Biochemist: The target is a cupin domain-containing protein from Undibacterium: MAIPYLQSGQVCSVLPADVATDTLQSLALFKDPHLEVIRMVLPAGKTIPPHHVNGPITIHCLAGEVAVKSEQQTYSLDAGDLQYFAGGVEHQLEAMQASVLLVSIVLIPSSAS

The starting nanobody, numbered sequentially along its chain, is: QVQLVESGGGLVQAGGSLRLSCAASGSIPNVQMMGWYRQAPGKQRELVAAIFSTGAINYADSVKGRFTISRDNAKNTVYLQMNSLKPGDTAVYYCNLYLKRGRLLYEYWGQGTQVTVSS

A model of the two together, with the target as the first chain:
């Protein structure tokens, strides 16, 4: 059974203390016409291949450490760190250890293509 | 300046074993990861095994149970013990490491060593 999206005003725990981290799963917490918010759970060594989205994106590391490669530089995103990309900027991720990220995407309709 | 030197590749019959070594030279503070990737002709480079600064280890599913990664921190050397080799393991094997300086990670690669598994 799929986990339902958060409705307006509802609260969830992105990193629940009562759930073992090795059982925590990635899921979209909600998506509306303007914003998508995702919890990403990455085991050590997991990679997300180079990609981009049309709108601005933030990547907030809540636990662990993720390497983020973009524009010929690789950044370490430690717990507590947040990284921002403008729309269209390509990036690639690799987990340096088991990690939990909160990803927020501003959804911009594809209009020019 | 960091240099990575792989050794231990070669030709081996299916079912055999090889041990790869990768020694890192130079000043290497804050090593976040050392690992092995491989690339067969016409395929993309893929992770084989990695050991992280936390001690966590990750293996590709295709090698789990057959390959073992280990690290000698005093010598800044990573090893890959490859047992029960199959022809599908034939590839150039590359050593890889990340160094962390502040919020930047610097990636270094070795030159690669050929592993050929005959049927």
């Amino acid at each position: 059974m799929a986990i339902p999206y958060l409705q307006s005003g509802q609260v969830c725990s992105v990193l629940p203390a009562d759930v073992a981290t090795d059982t925590l799963q990635s899921l979209a917490l909600f998506k509306d016409p303007h914003l998508e918010v995702i919890r990403m759970v990455l085991p050590a060594g997991k990679t997300i291949p180079p990609h981009h989205v049309n709108g601005p994106i933030t990547i907030h590391c809540l636990a662990g450490e993720v390497a983020v490669k973009s524009e010929q530089q690789t950044y370490s995103l430690d717990a507590g760190d947040l990284q921002y990309f403008a729309g269209g900027v390509e990036h690639q991720l690799e987990a340096m250890q088991a990690s939990v990220l909160l990803v927020s995407i501003v959804l911009i309709p594809s209009s020019a293509s | 300046q960091v240099q990575l030197v792989e050794s231990g590749g070669g030709l081996v019959q299916a079912g055999g074993s090889l041990r790869l070594s990768c020694a890192a030279s130079g000043s290497i503070p804050n090593v976040q990861m050392m690992g092995w990737y491989r690339q067969a002709p016409g395929k993309q480079r893929e992770l084989v095994a990695a050991i992280f600064s936390t001690g966590a280890i990750n293996y590709a599913d295709s090698v789990k149970g057959r390959f073992t990664i280990s690290r000698d921190n005093a010598k800044n050397t990573v090893y890959l013990q490859m047992n029960s080799l199959k022809p599908g393991d034939t590839a150039v094997y590359y050593c890889n490491l990340y160094l962390k300086r502040g919020r930047l990670l610097y990636e270094y690669w070795g030159q690669g060593t050929q592993v050929t598994v005959s049927s």

Structural biologist: All structures and binding outcomes here are computed predictions, with no experimental test behind them.

Biochemist: The first trial changes the binder's glutamine 32 to arginine, in CDR1. What happens?

Structural biologist: It ranks better and becomes the baseline, the design that further substitutions build on. A hydrogen bond to target Glu65 becomes a salt bridge, so the positive charge probably suits this acidic spot. Binder Leu105 loses its contact with target Tyr75.

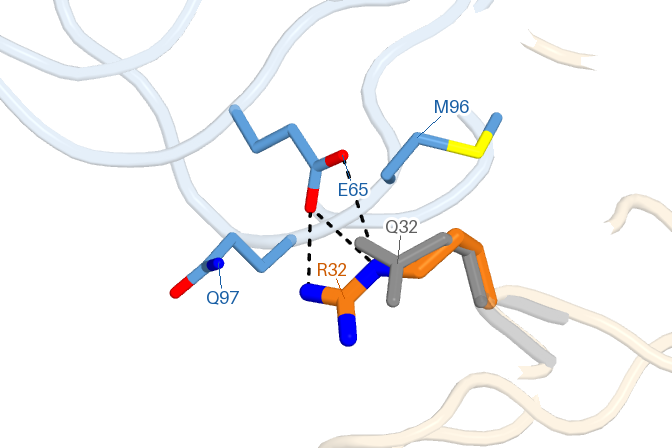
Glutamine 32 to arginine near target Glu65, with the old side chain gray, the new one orange and target residues blue. Throughout, dashed lines are the polar contacts of just the one model drawn; the discussion ignores those that don't recur across predictions.

Biochemist: What about lysine 100 to methionine with arginine 103 to proline, in CDR3?

Structural biologist: A large predicted loss, with no reliable placement of the binder. Lys100 had salt bridges to target Glu65 and Asp78, while Arg103 paired with target Asp81 and made a backbone hydrogen bond to Ser76. Losing both charges could explain it, as could proline's constrained backbone.

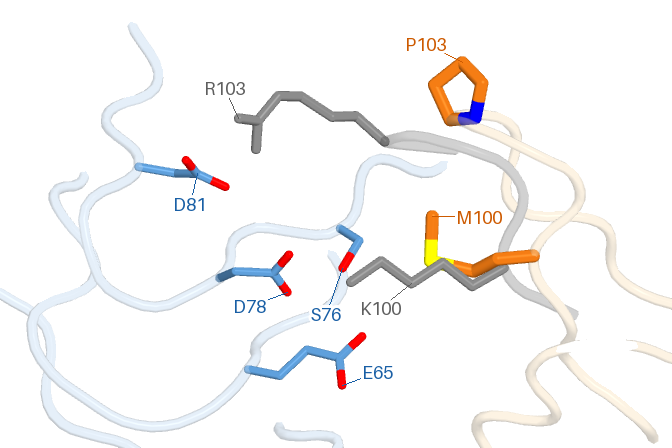
Lysine 100 to methionine and arginine 103 to proline, overlaid on the earlier pose, near target Glu65, Ser76, Asp78 and Asp81.

Biochemist: And arginine 103 to histidine with leucine 104 to histidine?

Structural biologist: That ranks worse. Binder His104 adds a hydrogen bond to target Gln73, but His103 offers target Asp81 a hydrogen bond in place of a salt bridge. Binder Lys100 also loses its bond to target Ser76. Mostly neutral histidine may be a poor replacement for a full charge.

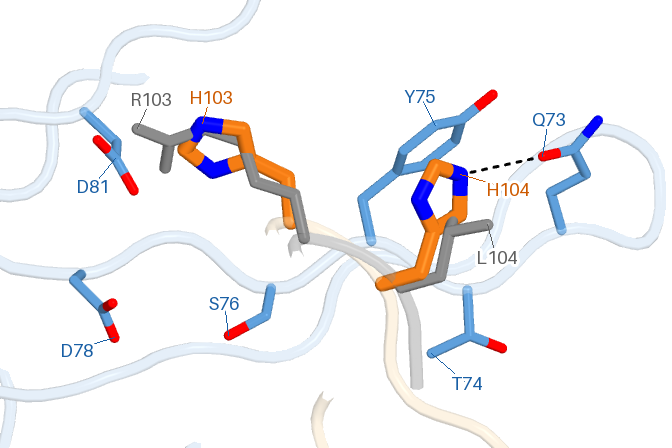
Arginine 103 to histidine and leucine 104 to histidine near target Gln73, Tyr75, Ser76 and Asp81.

Biochemist: How does phenylalanine 52 to tyrosine, in CDR2, fare with arginine 103 to lysine?

Structural biologist: It gives a predicted gain, and both join the baseline. The ring still rests on target Gly45 and Met96, leaving Ala44, and its new hydroxyl bonds to Glu94. Binder Lys103 keeps the backbone bond and pairs with target Asp78 as well as Asp81. Either substitution could be responsible.

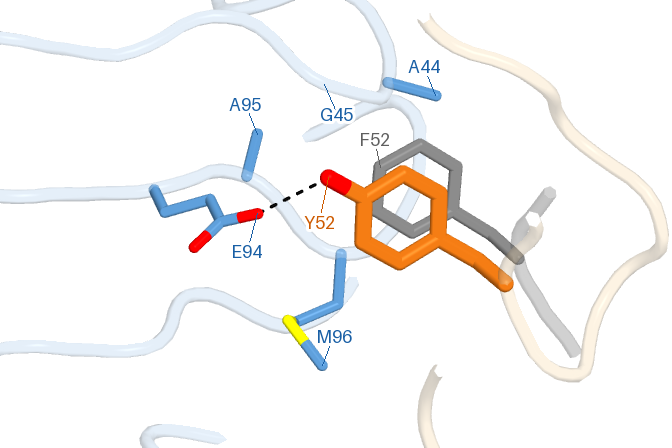
Phenylalanine 52 to tyrosine near target Gly45, Glu94 and Met96.

Biochemist: Next is tyrosine 52 to threonine with leucine 105 to phenylalanine.

Structural biologist: This ranks far worse. Binder Phe105 adds contacts with target Glu65 and Met96, but little Thr52 only grazes the surface and loses the bond to target Glu94. Binder Thr54 also leaves target Gln97. The missing ring is a plausible cause, though the bulk at 105 may contribute.

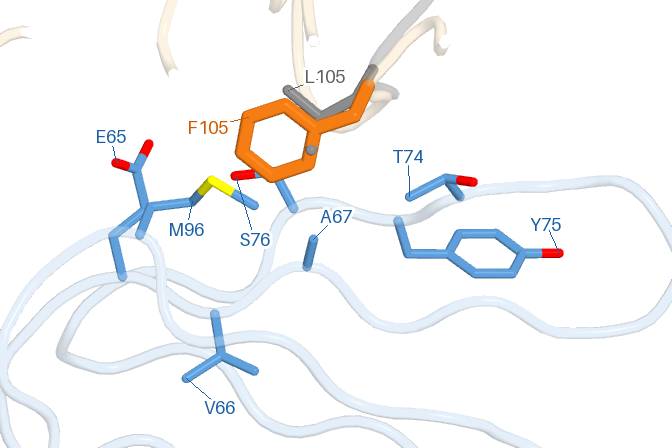
Leucine 105 to phenylalanine near target Glu65, Ala67, Thr74 and Met96.

Biochemist: What of tyrosine 52 to tryptophan with glutamate 107 to arginine?

Structural biologist: A predicted loss. Binder residue 107 goes from skimming target Lys69 to a salt bridge with Glu94. However, Trp52 retains only target Met96, and binder Thr54 and Asn58 lose their packing, suggesting that CDR2 sits less snugly.

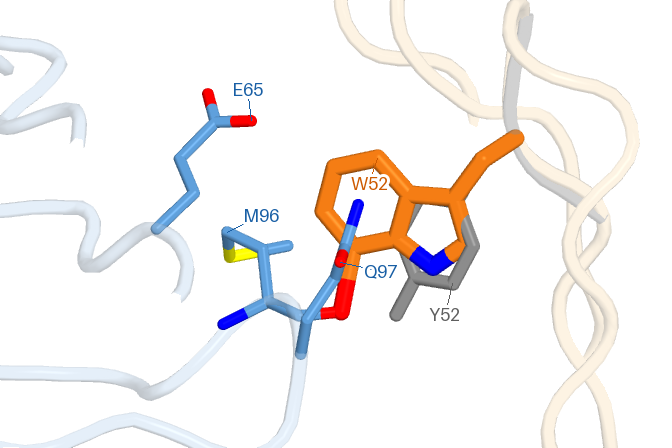
Tyrosine 52 to tryptophan, with the old binder overlaid on the new pose, near target Glu65, Met96 and Gln97.

Biochemist: And arginine 32 to glutamate with tyrosine 98 to isoleucine, in CDR3?

Structural biologist: The pair ranks worse. The salt bridge to target Glu65 gives way to two neighboring negative charges, which probably repel. Binder Ile98 still touches target Met96 but cannot make tyrosine's hydrogen bond to Glu94.

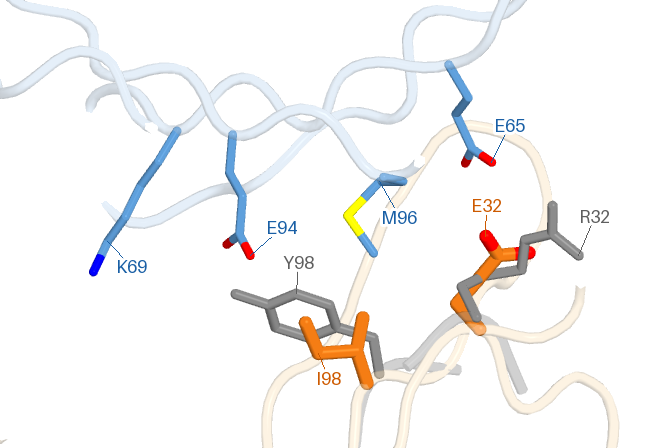
Arginine 32 to glutamate and tyrosine 98 to isoleucine near target Glu65, Glu94 and Met96.

Biochemist: What comes of tyrosine 52 to leucine with leucine 104 to phenylalanine?

Structural biologist: The predicted loss is large. Binder Leu52 lies against target Ala44 and Met96, giving up Gly45 and the Glu94 bond. Binder Phe104 keeps target Tyr75 and adds Gln73. Extra nonpolar contact apparently fails to replace what tyrosine supplies.

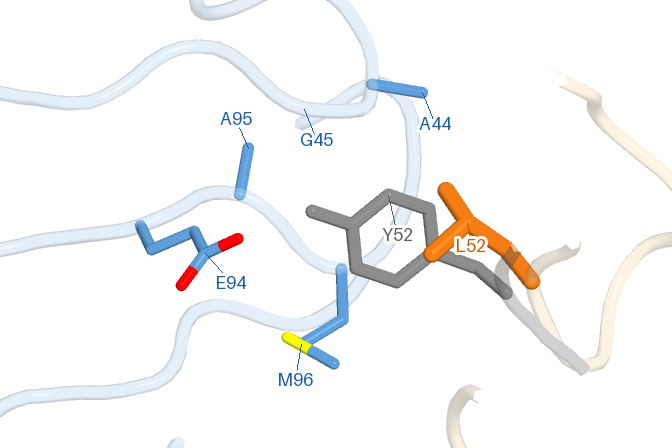
Tyrosine 52 to leucine near target Ala44, Gly45, Glu94 and Met96.

Biochemist: How about arginine 32 to leucine with tyrosine 98 to phenylalanine?

Structural biologist: It ranks worse than the baseline. Binder Leu32 touches target Glu65 and Met96 without a salt bridge, while Phe98, lacking the hydroxyl, only brushes target Thr74 and Glu94. Two acids each lose a polar partner, which may be the cost.

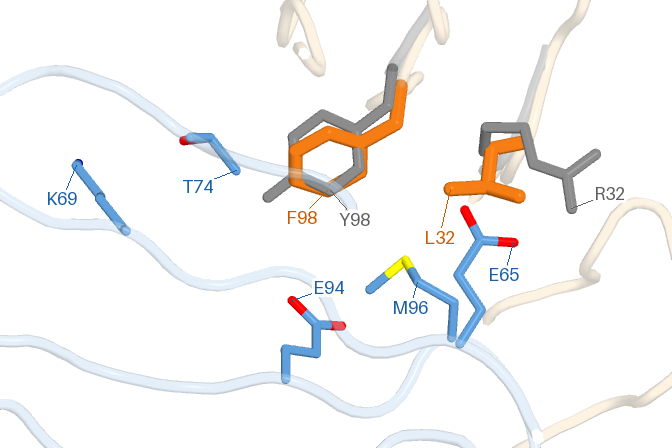
Arginine 32 to leucine and tyrosine 98 to phenylalanine near target Glu65, Thr74, Glu94 and Met96.

Biochemist: And methionine 33 to proline, in CDR1, with tyrosine 98 to glutamine?

Structural biologist: The ranking is essentially unchanged, so the baseline stays. Either residue at 33 hardly reaches target Met96. Binder Gln98 loses the bond to target Glu94 and most contact with Met96, which suggests that tyrosine is dispensable here.

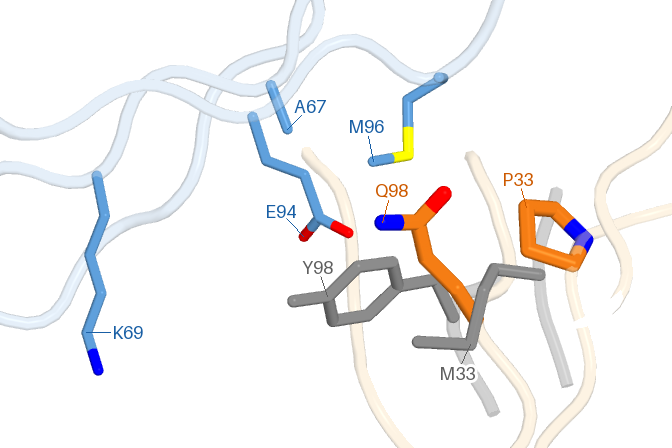
Methionine 33 to proline and tyrosine 98 to glutamine near target Ala67, Glu94 and Met96.

Biochemist: What does tyrosine 52 to phenylalanine do alongside tyrosine 98 to tryptophan?

Structural biologist: It brings a predicted loss. Both new rings still lie against target Met96, but both hydrogen bonds to target Glu94 disappear. Leaving that carboxylate without either donor may be the problem.

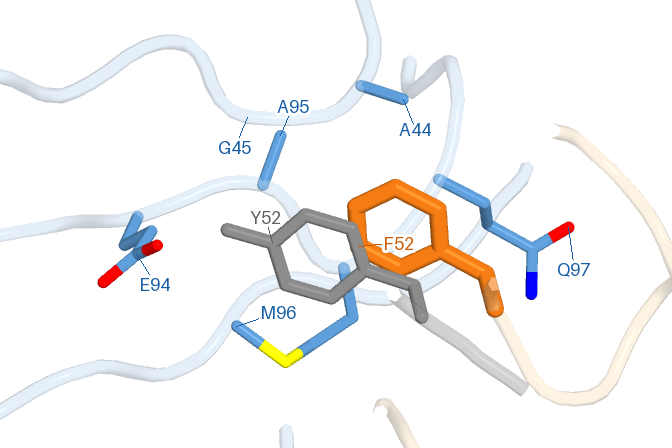
Tyrosine 52 to phenylalanine near target Gly45, Glu94 and Met96.

Biochemist: Next, alanine 56 to threonine, in CDR2, with lysine 100 to histidine?

Structural biologist: That trial ranks far worse. Binder Thr56 makes fuller contact with target Ala44, but His100 holds nothing consistently, where lysine engaged target Ser76 and Asp78. Binder Tyr98 also loses its bond to target Glu94. Position 100 seems to need reach and positive charge.

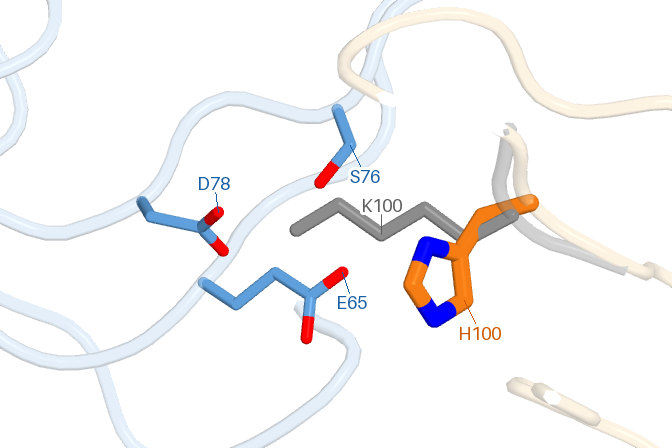
Lysine 100 to histidine near target Glu65, Ser76 and Asp78.

Biochemist: And tyrosine 52 to tryptophan with leucine 104 to isoleucine?

Structural biologist: Another large predicted loss. Binder Trp52 covers target Ala44, Gly45, Ala95 and Met96, and Ile104 adds target Gln73. Position 52 loses its bond to target Glu94, though binder Tyr37 gains one, and binder Asn58 leaves target Gly45. These contacts don't readily explain so large a drop.

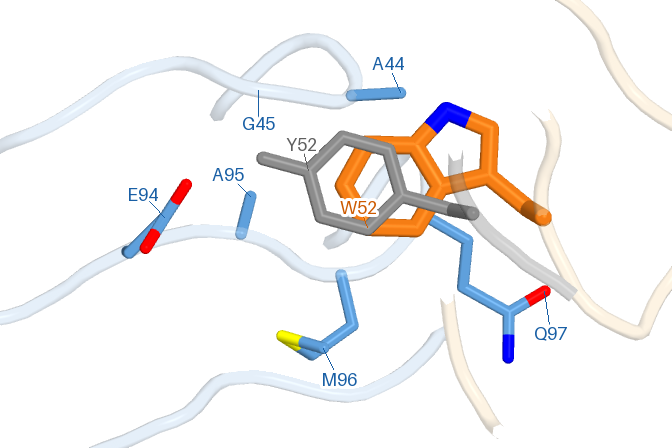
Tyrosine 52 to tryptophan near target Ala44, Gly45, Glu94, Ala95 and Met96.

Biochemist: What about tyrosine 52 to histidine with tyrosine 98 to aspartate?

Structural biologist: It ranks far worse, and the binder's placement is too uncertain to read contacts from. Both tyrosines bonded to target Glu94, so replacing them while bringing an acid nearby is plausibly unfavorable.

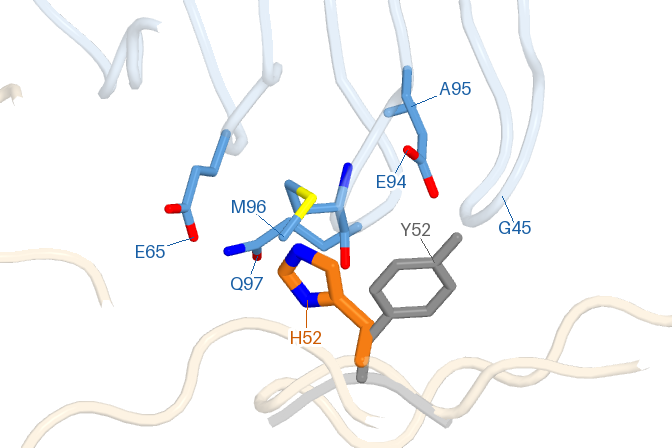
Tyrosine 52 to histidine, overlaid on the earlier pose, near target Gly45, Glu94 and Met96.

Biochemist: How does proline 29 to tyrosine, in CDR1, fare with lysine 100 to arginine?

Structural biologist: It ranks better, and both are carried forward. Binder Arg100 loses the hydrogen bond to target Ser76 but bridges Glu65 and Asp78, whereas the baseline's lysine paired only with Asp78. That may outweigh some lost packing by binder Leu105. Neither residue at 29 makes lasting target contact, though an indirect effect is possible.

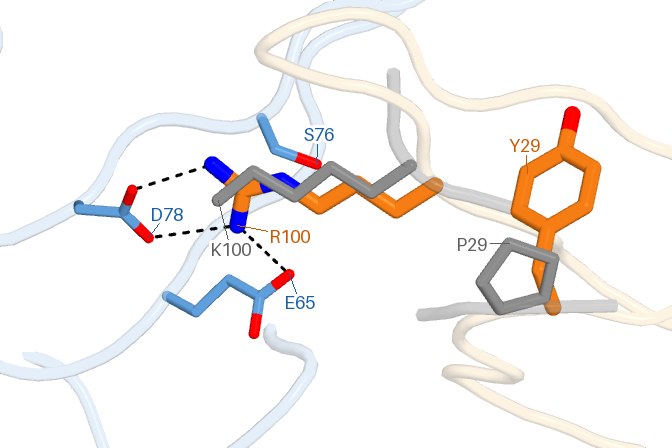
Proline 29 to tyrosine and lysine 100 to arginine, with target Glu65, Ser76 and Asp78.

Biochemist: And methionine 33 to lysine with tyrosine 98 to isoleucine?

Structural biologist: A predicted gain, making this the baseline. Binder position 33, previously unengaged, now forms a salt bridge with target Glu94. Binder Ile98 gives up that acid but keeps target Met96, so lysine seems to take over tyrosine's polar role. Binder Asn58 also returns to target Gly45, and Arg100 bonds to target Ser76.

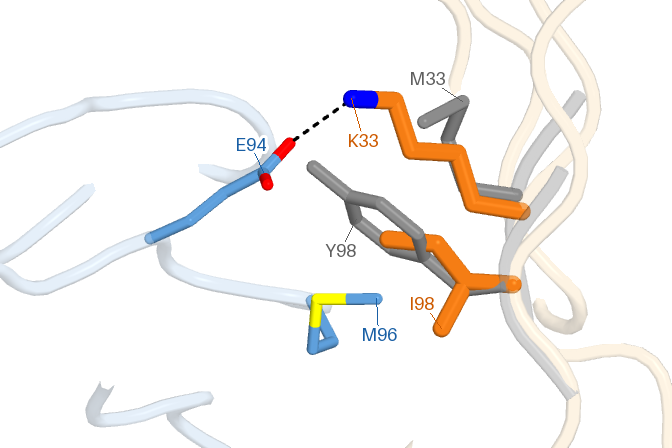
Methionine 33 to lysine and tyrosine 98 to isoleucine near target Glu94 and Met96.

Biochemist: What does leucine 105 to aspartate do alone?

Structural biologist: It ranks worse. The backbone bond to target Thr74 survives, but packing against Ala67, Tyr75 and Ser76 goes, and the new carboxylate sits near target Glu65. Lost nonpolar contact and repulsion probably both matter.

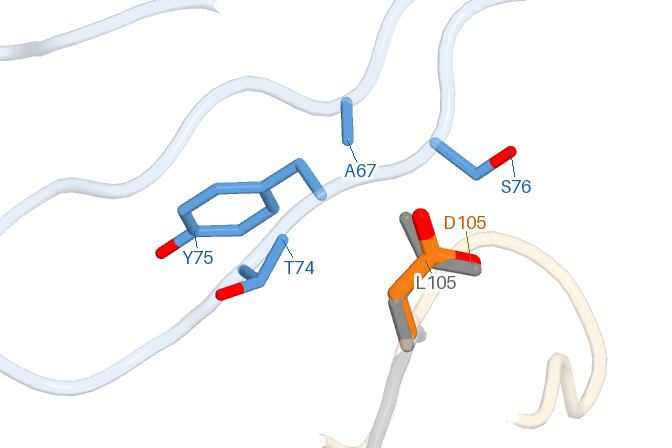
Leucine 105 to aspartate near target Ala67, Thr74, Tyr75 and Ser76.

Biochemist: And alanine 56 to leucine?

Structural biologist: The result is a predicted loss. Leucine presses against target Ala44, which alanine only grazed, but binder Asn58 loses its packing and its hydrogen bond to the backbone of target Gly45. The added bulk may displace a more useful contact.

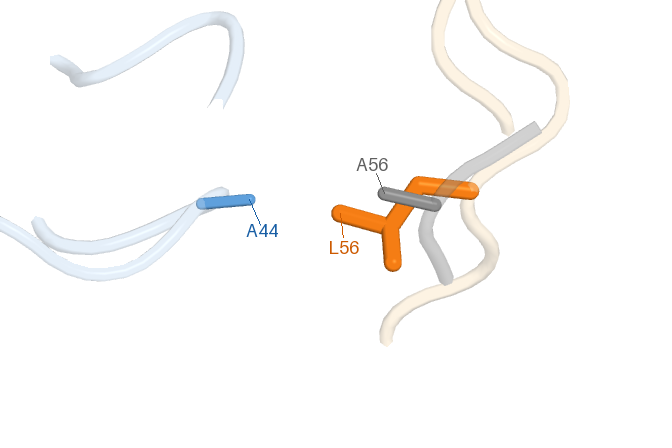
Alanine 56 to leucine near target Ala44.

Biochemist: Which design comes out best overall?

Structural biologist: The one carrying Tyr29, Arg32, Lys33, Tyr52, Ile98, Arg100 and Lys103, which ranks far better than the start and has a confidently predicted interface: QVQLVESGGGLVQAGGSLRLSCAASGSIYNVRKMGWYRQAPGKQRELVAAIYSTGAINYADSVKGRFTISRDNAKNTVYLQMNSLKPGDTAVYYCNLILRRGKLLYEYWGQGTQVTVSS

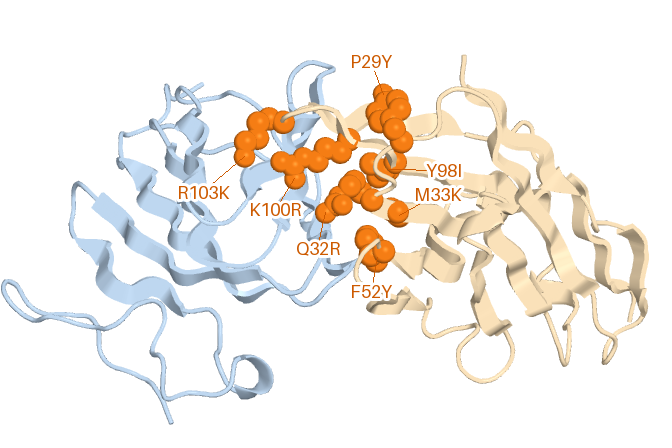
The final complex, with the target pale blue, the binder pale orange and side chains that differ from the start as orange spheres.

Biochemist: So what does this target want from a binder?

Structural biologist: The predictions favor long, positive side chains facing its acids: binder Arg32 at target Glu65, Lys33 at Glu94, Arg100 between Glu65 and Asp78, and Lys103 between Asp78 and Asp81. Of these, only the gain from Arg32 is isolated by a single substitution.

At binder position 52 they favor tyrosine, whose ring covers target Gly45 and Met96 while its hydroxyl reaches Glu94. Binder position 98 can be nonpolar when Lys33 is present. Binder Lys103 and Leu105 make backbone bonds to the target strand at Ser76 and Thr74, and the binder's leucines at 104 and 105 supply packing along it.

They disfavor acids at binder positions 32 and 105, and probably 98, as well as removing the charge at 32, 100 or 103. Binder position 56 is best kept small, apparently so that nearby Asn58 can stay against the target.